User: The target is a GNAT family acetyltransferase from Actinokineospora.

Target sequence: MTDYSSLEMRVAVPGELNIVLDLMGEAASWLKSIGVDQWQGPFRVERIADGIAAGRVWFAEGKRGVDREVVGTITVDEFADMDFWTEADDLDSALYVHRMAVRREDAGRGIGAFMLEWAAKLGRDHGKSRLRLDANRDNTSLQRYYQRLGWQHVRTVYRSWRPSGALFELPLGPRGS

Starting minibinder: SEVREKFAKMQLVRKRMLELADDDDMRAHIEEMYERLKSKYEAAMATGGIDEELRKKFEKSAKLFLRAYMQILDRSYQ

This is the structural model for those sequences.
Amino acid sequence: MTDYSSLEMRVAVPGELNIVLDLMGEAASWLKSIGVDQWQGPFRVERIADGIAAGRVWFAEGKRGVDREVVGTITVDEFADMDFWTEADDLDSALYVHRMAVRREDAGRGIGAFMLEWAAKLGRDHGKSRLRLDANRDNTSLQRYYQRLGWQHVRTVYRSWRPSGALFELPLGPRGS
Amino acid sequence: SEVREKFAKMQLVRKRMLELADDDDMRAHIEEMYERLKSKYEAAMATGGIDEELRKKFEKSAKLFLRAYMQILDRSYQ
């Protein structure tokens, strides 16, 4: 039984690509089962691998007996998706959250909130005034989830080639808040 | 000048992006981004390229335009 009171963040290292793909694939299968068109195309394996090599990909880990178990993944960087964000959005003011997934058997345990709070701390430590993400336009449960965590809907952008486009941001307080 | 030379390269990038576009929505998005870049170029060239603030804004916009191009290439490169 995983101990969710002791979650820690660890950077992914080269050779751990399969862990990321397993978590994303698991999430994609679940999304398909509930009729949400998210992550149903082939994953961009080389892009994910590049992210790992660059230190942009992280894992949430919990204890299971004497072992540690990866229970979620998140990618955080300074790269705004140019399909959705523009120069008018003050792109340098934010860190961007990509490809967040929680292991399905560990869902509902606050792991997503833990990873997002960790990302908020990272953003504050880097002098950023906000975090940002884009969510599937039609996944209203996911959008409500972010709003319950204090994220603000910025706008929803339709792109015929993207199912994402509901844009959210989380204001970050001064360092030490 | 460096500003004019860089903009000429961005015009080629625009052409390549439009060639890769799948539909009118994507083409319109590419054009919107290009118009923002072109506006920055025109502002910088209106001062003969000597206004450092305007040069930096143009250079930043060009970098973002190239990033959009790289996104399109990544999406097409399967």

Expert: Every structure and binding outcome here is a prediction from modeling, not a measurement.

User: Binder R67, in helix 3, hydrogen-bonds to the backbone of target F79 and A80 and rests against both and M82. Binder Y77 makes no lasting contact. Could R67L with Y77N weaken the interaction?

Expert: Yes, it likely weakens it greatly, and the starting design remains the template. The mutant has no reliable pose. Leucine cannot form arginine's side-chain hydrogen bonds, which may matter here.

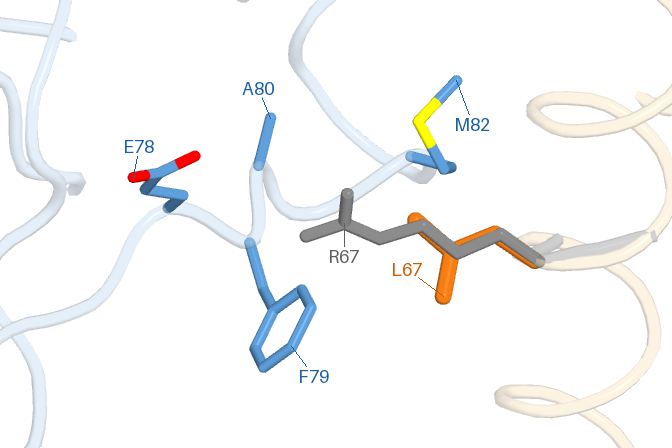
R67L overlaid on the template's pose near target F79, A80 and M82, with the old side chain gray, the new one orange and target residues blue. Dashes in these pictures mark polar contacts in a single prediction; some don't hold up in repeat predictions, and the text doesn't count them.

User: Binder R36, in helix 2, lies against target T86, while R67 holds the F79 and A80 backbone. Does R36K with R67H help or hurt?

Expert: It is predicted to hurt badly, again without a trustworthy pose. Histidine may be too short to reach those backbone groups, though R36K could contribute.

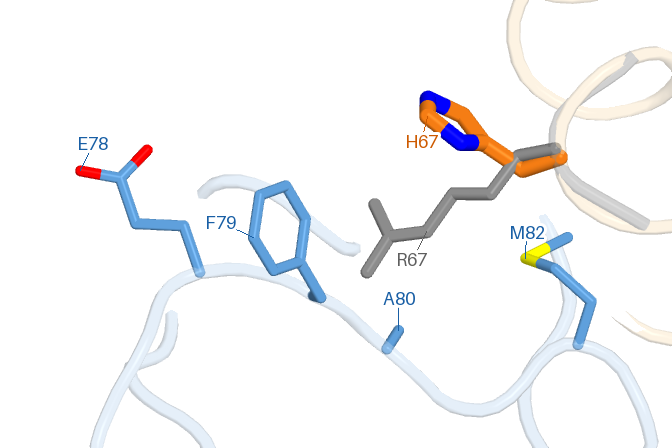
R67H overlaid on the template's pose near target F79, A80 and M82.

User: Binder M26, in helix 2, rests on target W161, and Y77 has no stable partner. Would M26Q with Y77N be preferred over the template?

Expert: Yes, it is predicted to bind better and becomes the template. Q26 still lies on W161, now joined by binder D22, while N77 stays unengaged. Binder R67 loses its backbone hydrogen bonds and R75 leaves W161. A polar side chain may suit this edge of the ring, but the contacts don't clearly explain the gain.

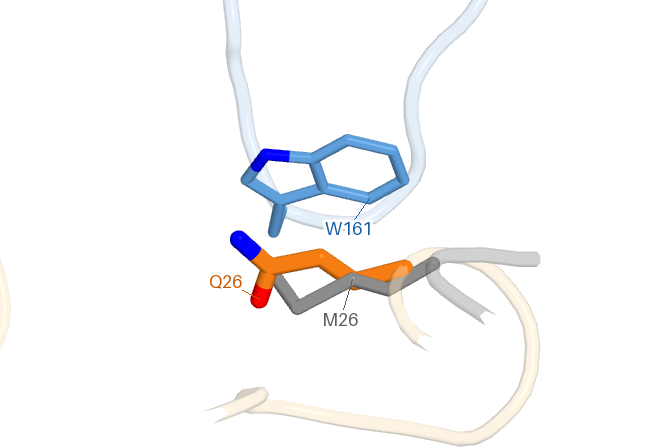
M26Q beside target W161.

User: Binder R36 now only grazes target E87, and binder T47, also in helix 2, has no regular contact. Is it correct that R36N with T47S outperforms the template?

Expert: Yes, in the predictions, so both mutations carry forward. N36 hydrogen-bonds to E87, while S47 stays off the target. A short amide may meet that carboxylate more readily than a long, flexible arginine, though neither mutation is tested alone.

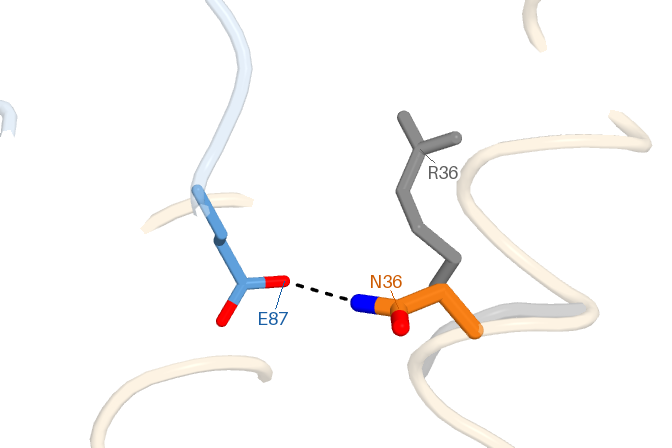
R36N beside target E87.

User: Binder D22, in a loop, touches target W161, and L64, in helix 3, nestles against target M82, E87 and L91. Could D22A with L64N weaken the interaction?

Expert: Unlikely; predicted binding stays similar, and the template is unchanged. A22 hardly reaches W161, and N64 trades leucine's packing for a hydrogen bond to E87. The gain and losses may cancel.

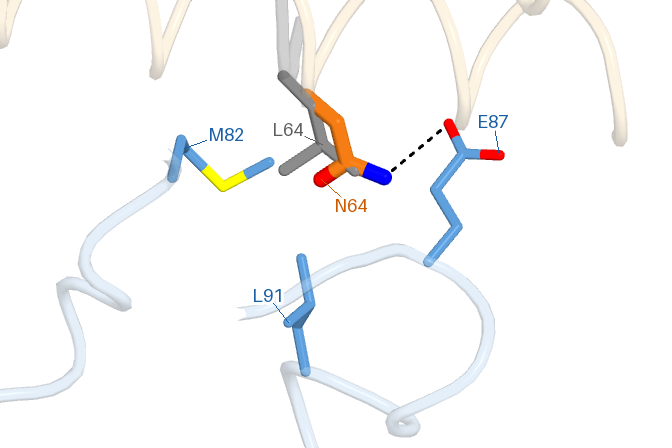
L64N among target M82, E87 and L91.

User: Binder D22 still touches target W161, and R67 now simply leans on target F79 and M82. Does D22A with R67L help or hurt?

Expert: It is predicted to help, giving a new template. A22 only brushes W161, and L67 keeps both nonpolar contacts. Binder Q71 switches its hydrogen bond from target D81 to the A80 backbone, and R75 moves away from the like-charged target R44. R67L fares badly in the first mutant, but here the arginine has already lost its hydrogen bonds, so leucine may give up little.

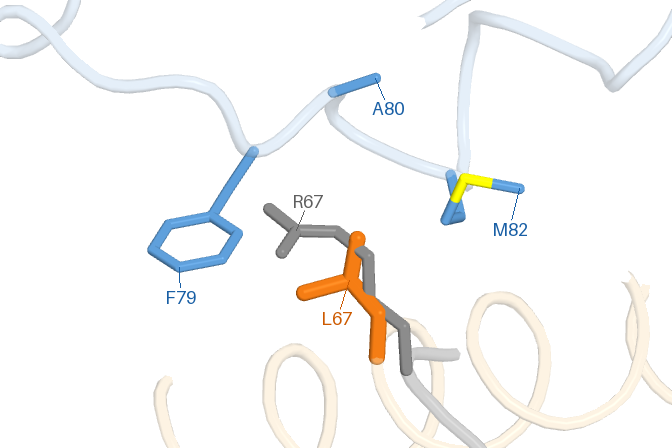
R67L beside target F79, A80 and M82.

User: Binder L64 sits against target M82, E87 and L91, and M70, also in helix 3, skims target R47. Would L64N with M70K be preferred over the template?

Expert: Yes, it is expected to bind better and takes over as the template. N64 hydrogen-bonds to E87 and this time keeps contact with M82. K70 has no lasting contact, and binder R75 is near target R44 again. Keeping both N64 interactions could explain the difference from the earlier L64N mutant, but so could M70K or the changed background.

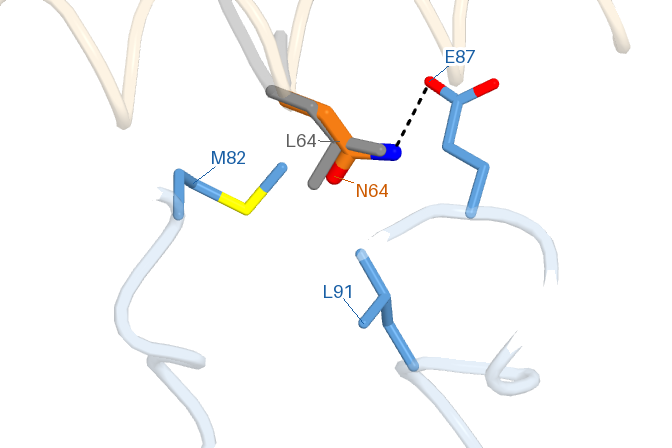
L64N beside target M82, E87 and L91.

User: Binder E5, in helix 1, has no steady partner, and Q26 lies on target W161. Is it correct that E5R with Q26E outperforms the template?

Expert: No, it is predicted to underperform by a wide margin. R5 remains unengaged. E26 touches and hydrogen-bonds to W161 but brings a negative charge near target D83. Binder Q71 exchanges its bonds to the A80 and M82 backbone for one to D81, and L67 leaves M82. Repulsion from D83 plausibly unsettles the interface.

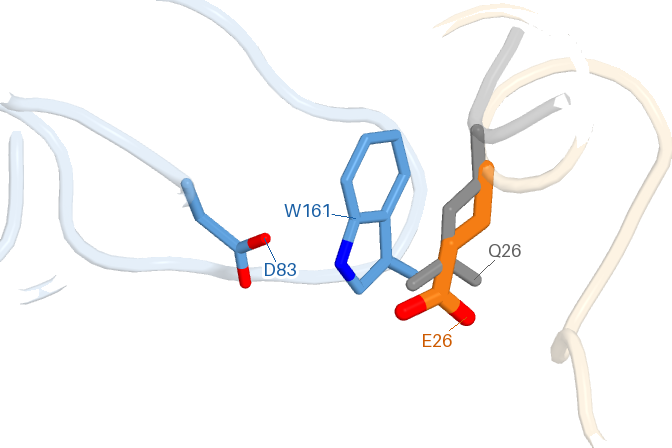
Q26E near target D83 and W161.

User: Binder H29, in helix 2, hydrogen-bonds to target R159 and the M82 backbone and fits against D83, R159 and W161. Binder M33 just reaches M82. Could H29W with M33F weaken the interaction?

Expert: Yes, a large loss is predicted. Both new rings touch M82, and W29 keeps the other packing, but both histidine hydrogen bonds vanish. Binder L67 lifts off F79 and M82, and Q71 swaps the A80 backbone for D81 and D83. The added bulk may push helix 3 aside.

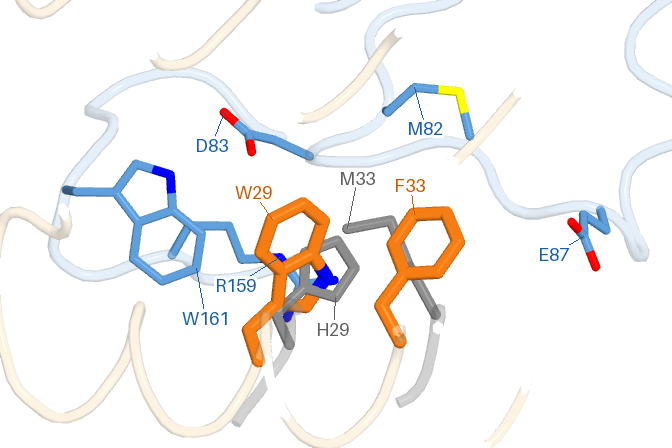
H29W and M33F among target M82, D83, E87, R159 and W161.

User: Binder A22 grazes target W161, and N64 touches target M82 while hydrogen-bonding to E87. Does A22L with N64S help or hurt?

Expert: The prediction is that it hurts. L22 gains no real hold on W161, and S64 only skims M82, E87 and L91. Serine seems too short to keep the E87 bond, and a new hydrogen bond from the binder's D74 backbone to target R44 apparently doesn't compensate.

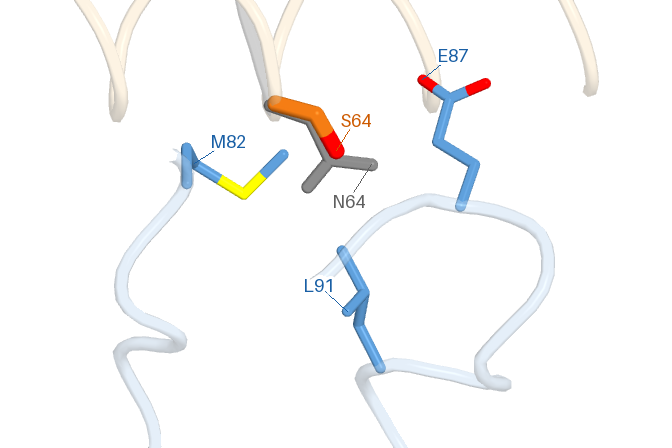
N64S near target M82, E87 and L91.

User: In helix 3, binder S61 hydrogen-bonds to target E87. Binder R75 forms a salt bridge with target D81 and presses against R44 and R162 despite their like charge. Would S61H with R75E be preferred over the template?

Expert: No, the template is predicted to bind far better. E75 pairs with R44 but gives up D81. H61 bonds to E87 and lies against it, while binder N36 and N64 lose their E87 bonds and L67 leaves M82. Crowding at E87, the charge reversal or both could be responsible.

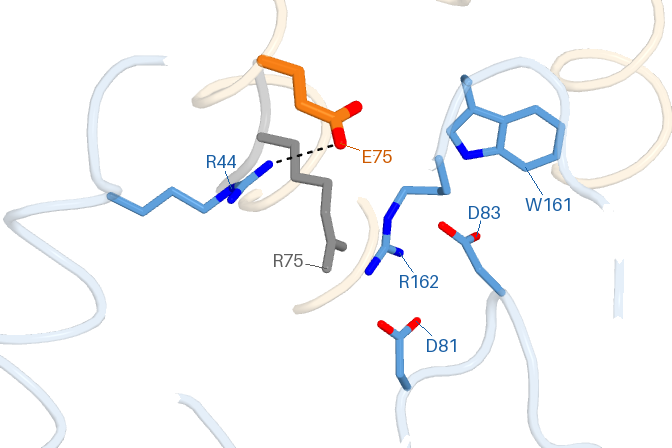
R75E among target R44, D81, D83, W161 and R162.

User: Binder L67 rests on target F79 and M82, and D74, further along helix 3, forms a salt bridge with target R47. Is it correct that L67F with D74N outperforms the template?

Expert: No, its predicted binding is much weaker. F67 keeps only F79, and neutral N74 scarcely reaches R44 or R47. Binder Q71 loses the A80 backbone, and R75 stops packing against R44. The lost salt bridge and a poorly fitting ring are both plausible causes.

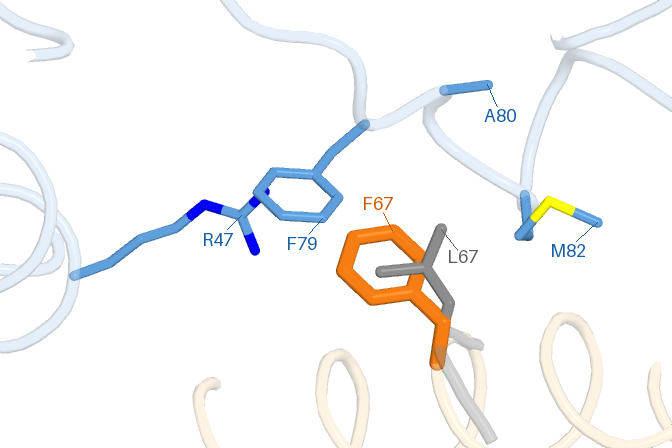
L67F near target R47, F79, A80 and M82.

User: Binder D23, in the loop, and D25, in helix 2, both hydrogen-bond to target S160, and D25 also lies against S160 and W161. Could D23Q with D25E weaken the interaction?

Expert: Unlikely; it should stay similar, so the template stands. Both new residues bond to S160 and touch W161. Longer side chains seem acceptable here when they preserve those hydrogen bonds.

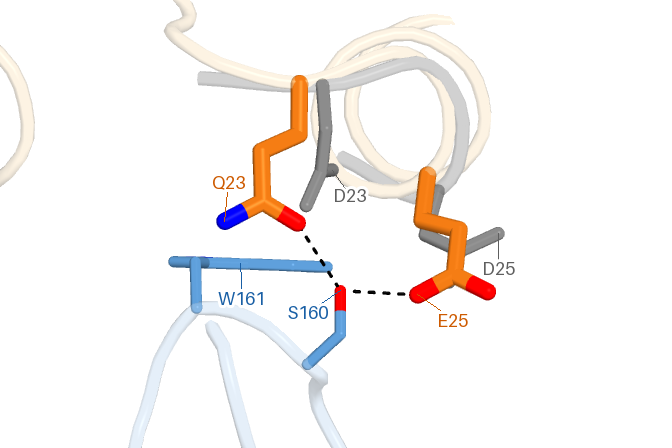
D23Q and D25E beside target S160 and W161.

User: Starting from the same two aspartates bonded to target S160, does D23N with D25L help or hurt?

Expert: It is predicted to hurt severely, with no dependable pose to inspect. Leucine's side chain cannot hydrogen-bond to S160, and the pair removes two negative charges near target R159. Either could matter.

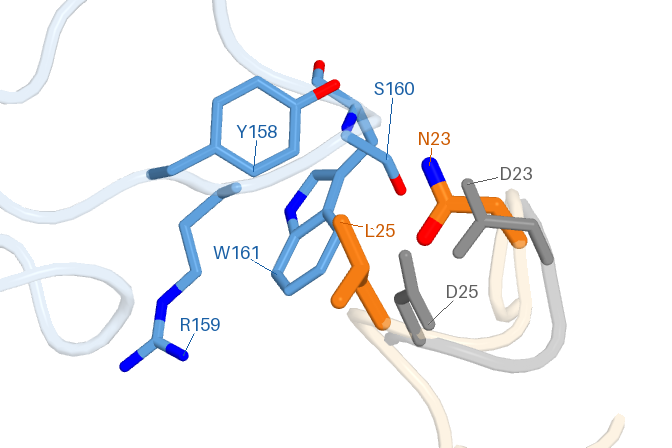
D23N and D25L overlaid on the template's pose near target R159, S160 and W161.

User: Would replacing those S160 partners through D23E with D25L be preferred over the template?

Expert: No, the template is expected to bind much better. E23 bonds to target S160 and touches W161, while L25 keeps only W161. Both D25L mutants fare badly and the one with D25E holds level, which suggests that position 25 needs a hydrogen-bonding, perhaps acidic, side chain.

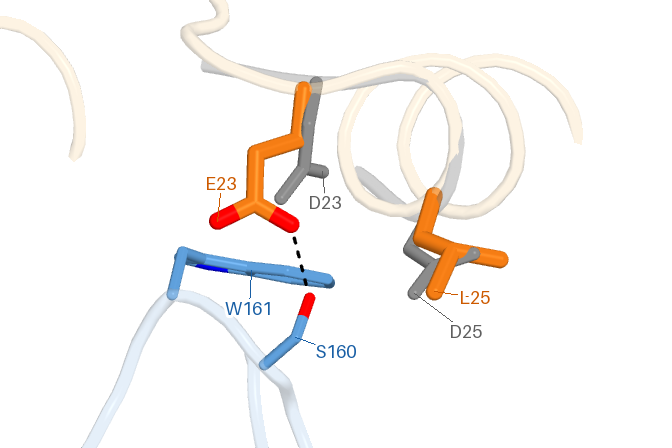
D23E and D25L beside target S160 and W161.

User: Which design is best overall, and what does this target want?

Expert: The best carries D22A, M26Q, R36N, T47S, L64N, R67L, M70K and Y77N. It has a confidently modeled interface and is predicted to bind far better than the start.

Final sequence: SEVREKFAKMQLVRKRMLELAADDDQRAHIEEMYENLKSKYEAAMASGGIDEELRKKFEKSAKNFLLAYKQILDRSNQ

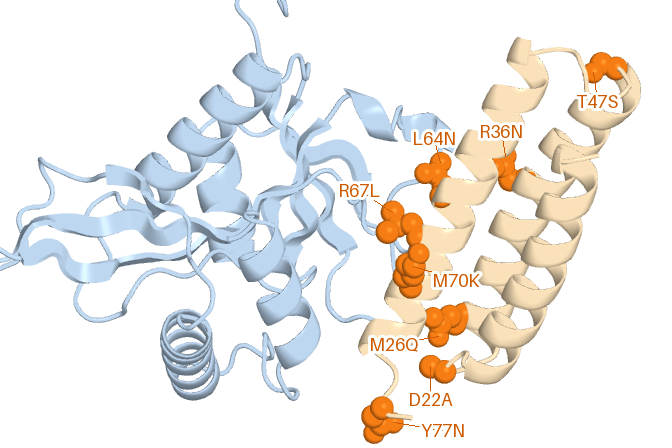
The final complex, with the target pale blue, the binder pale orange and side chains that differ from the start as orange spheres.

The mutations come in pairs, so individual preferences are inferences. At target S160 and W161, the predictions favor hydrogen-bond acceptors at binder positions 23 and 25 and a neutral glutamine at 26, with H29 linking R159 to the M82 backbone. Around target E87 they favor compact hydrogen-bond donors, N36, S61 and N64, alongside the salt bridge from binder K40. Binder K60 pairs with target D92.

On target F79 and M82, they favor leucine at binder position 67, though only in the later background, with A68 against M82 and Q71 bonded to the A80 and M82 backbone. They also favor keeping binder D74 paired with target R47 and binder R75 with target D81.

They argue against leucine at binder position 25, an acid at 26, larger rings at 29, 33, 61 or 67, shortening N64 to serine, and removing the salt bridges at 74 and 75.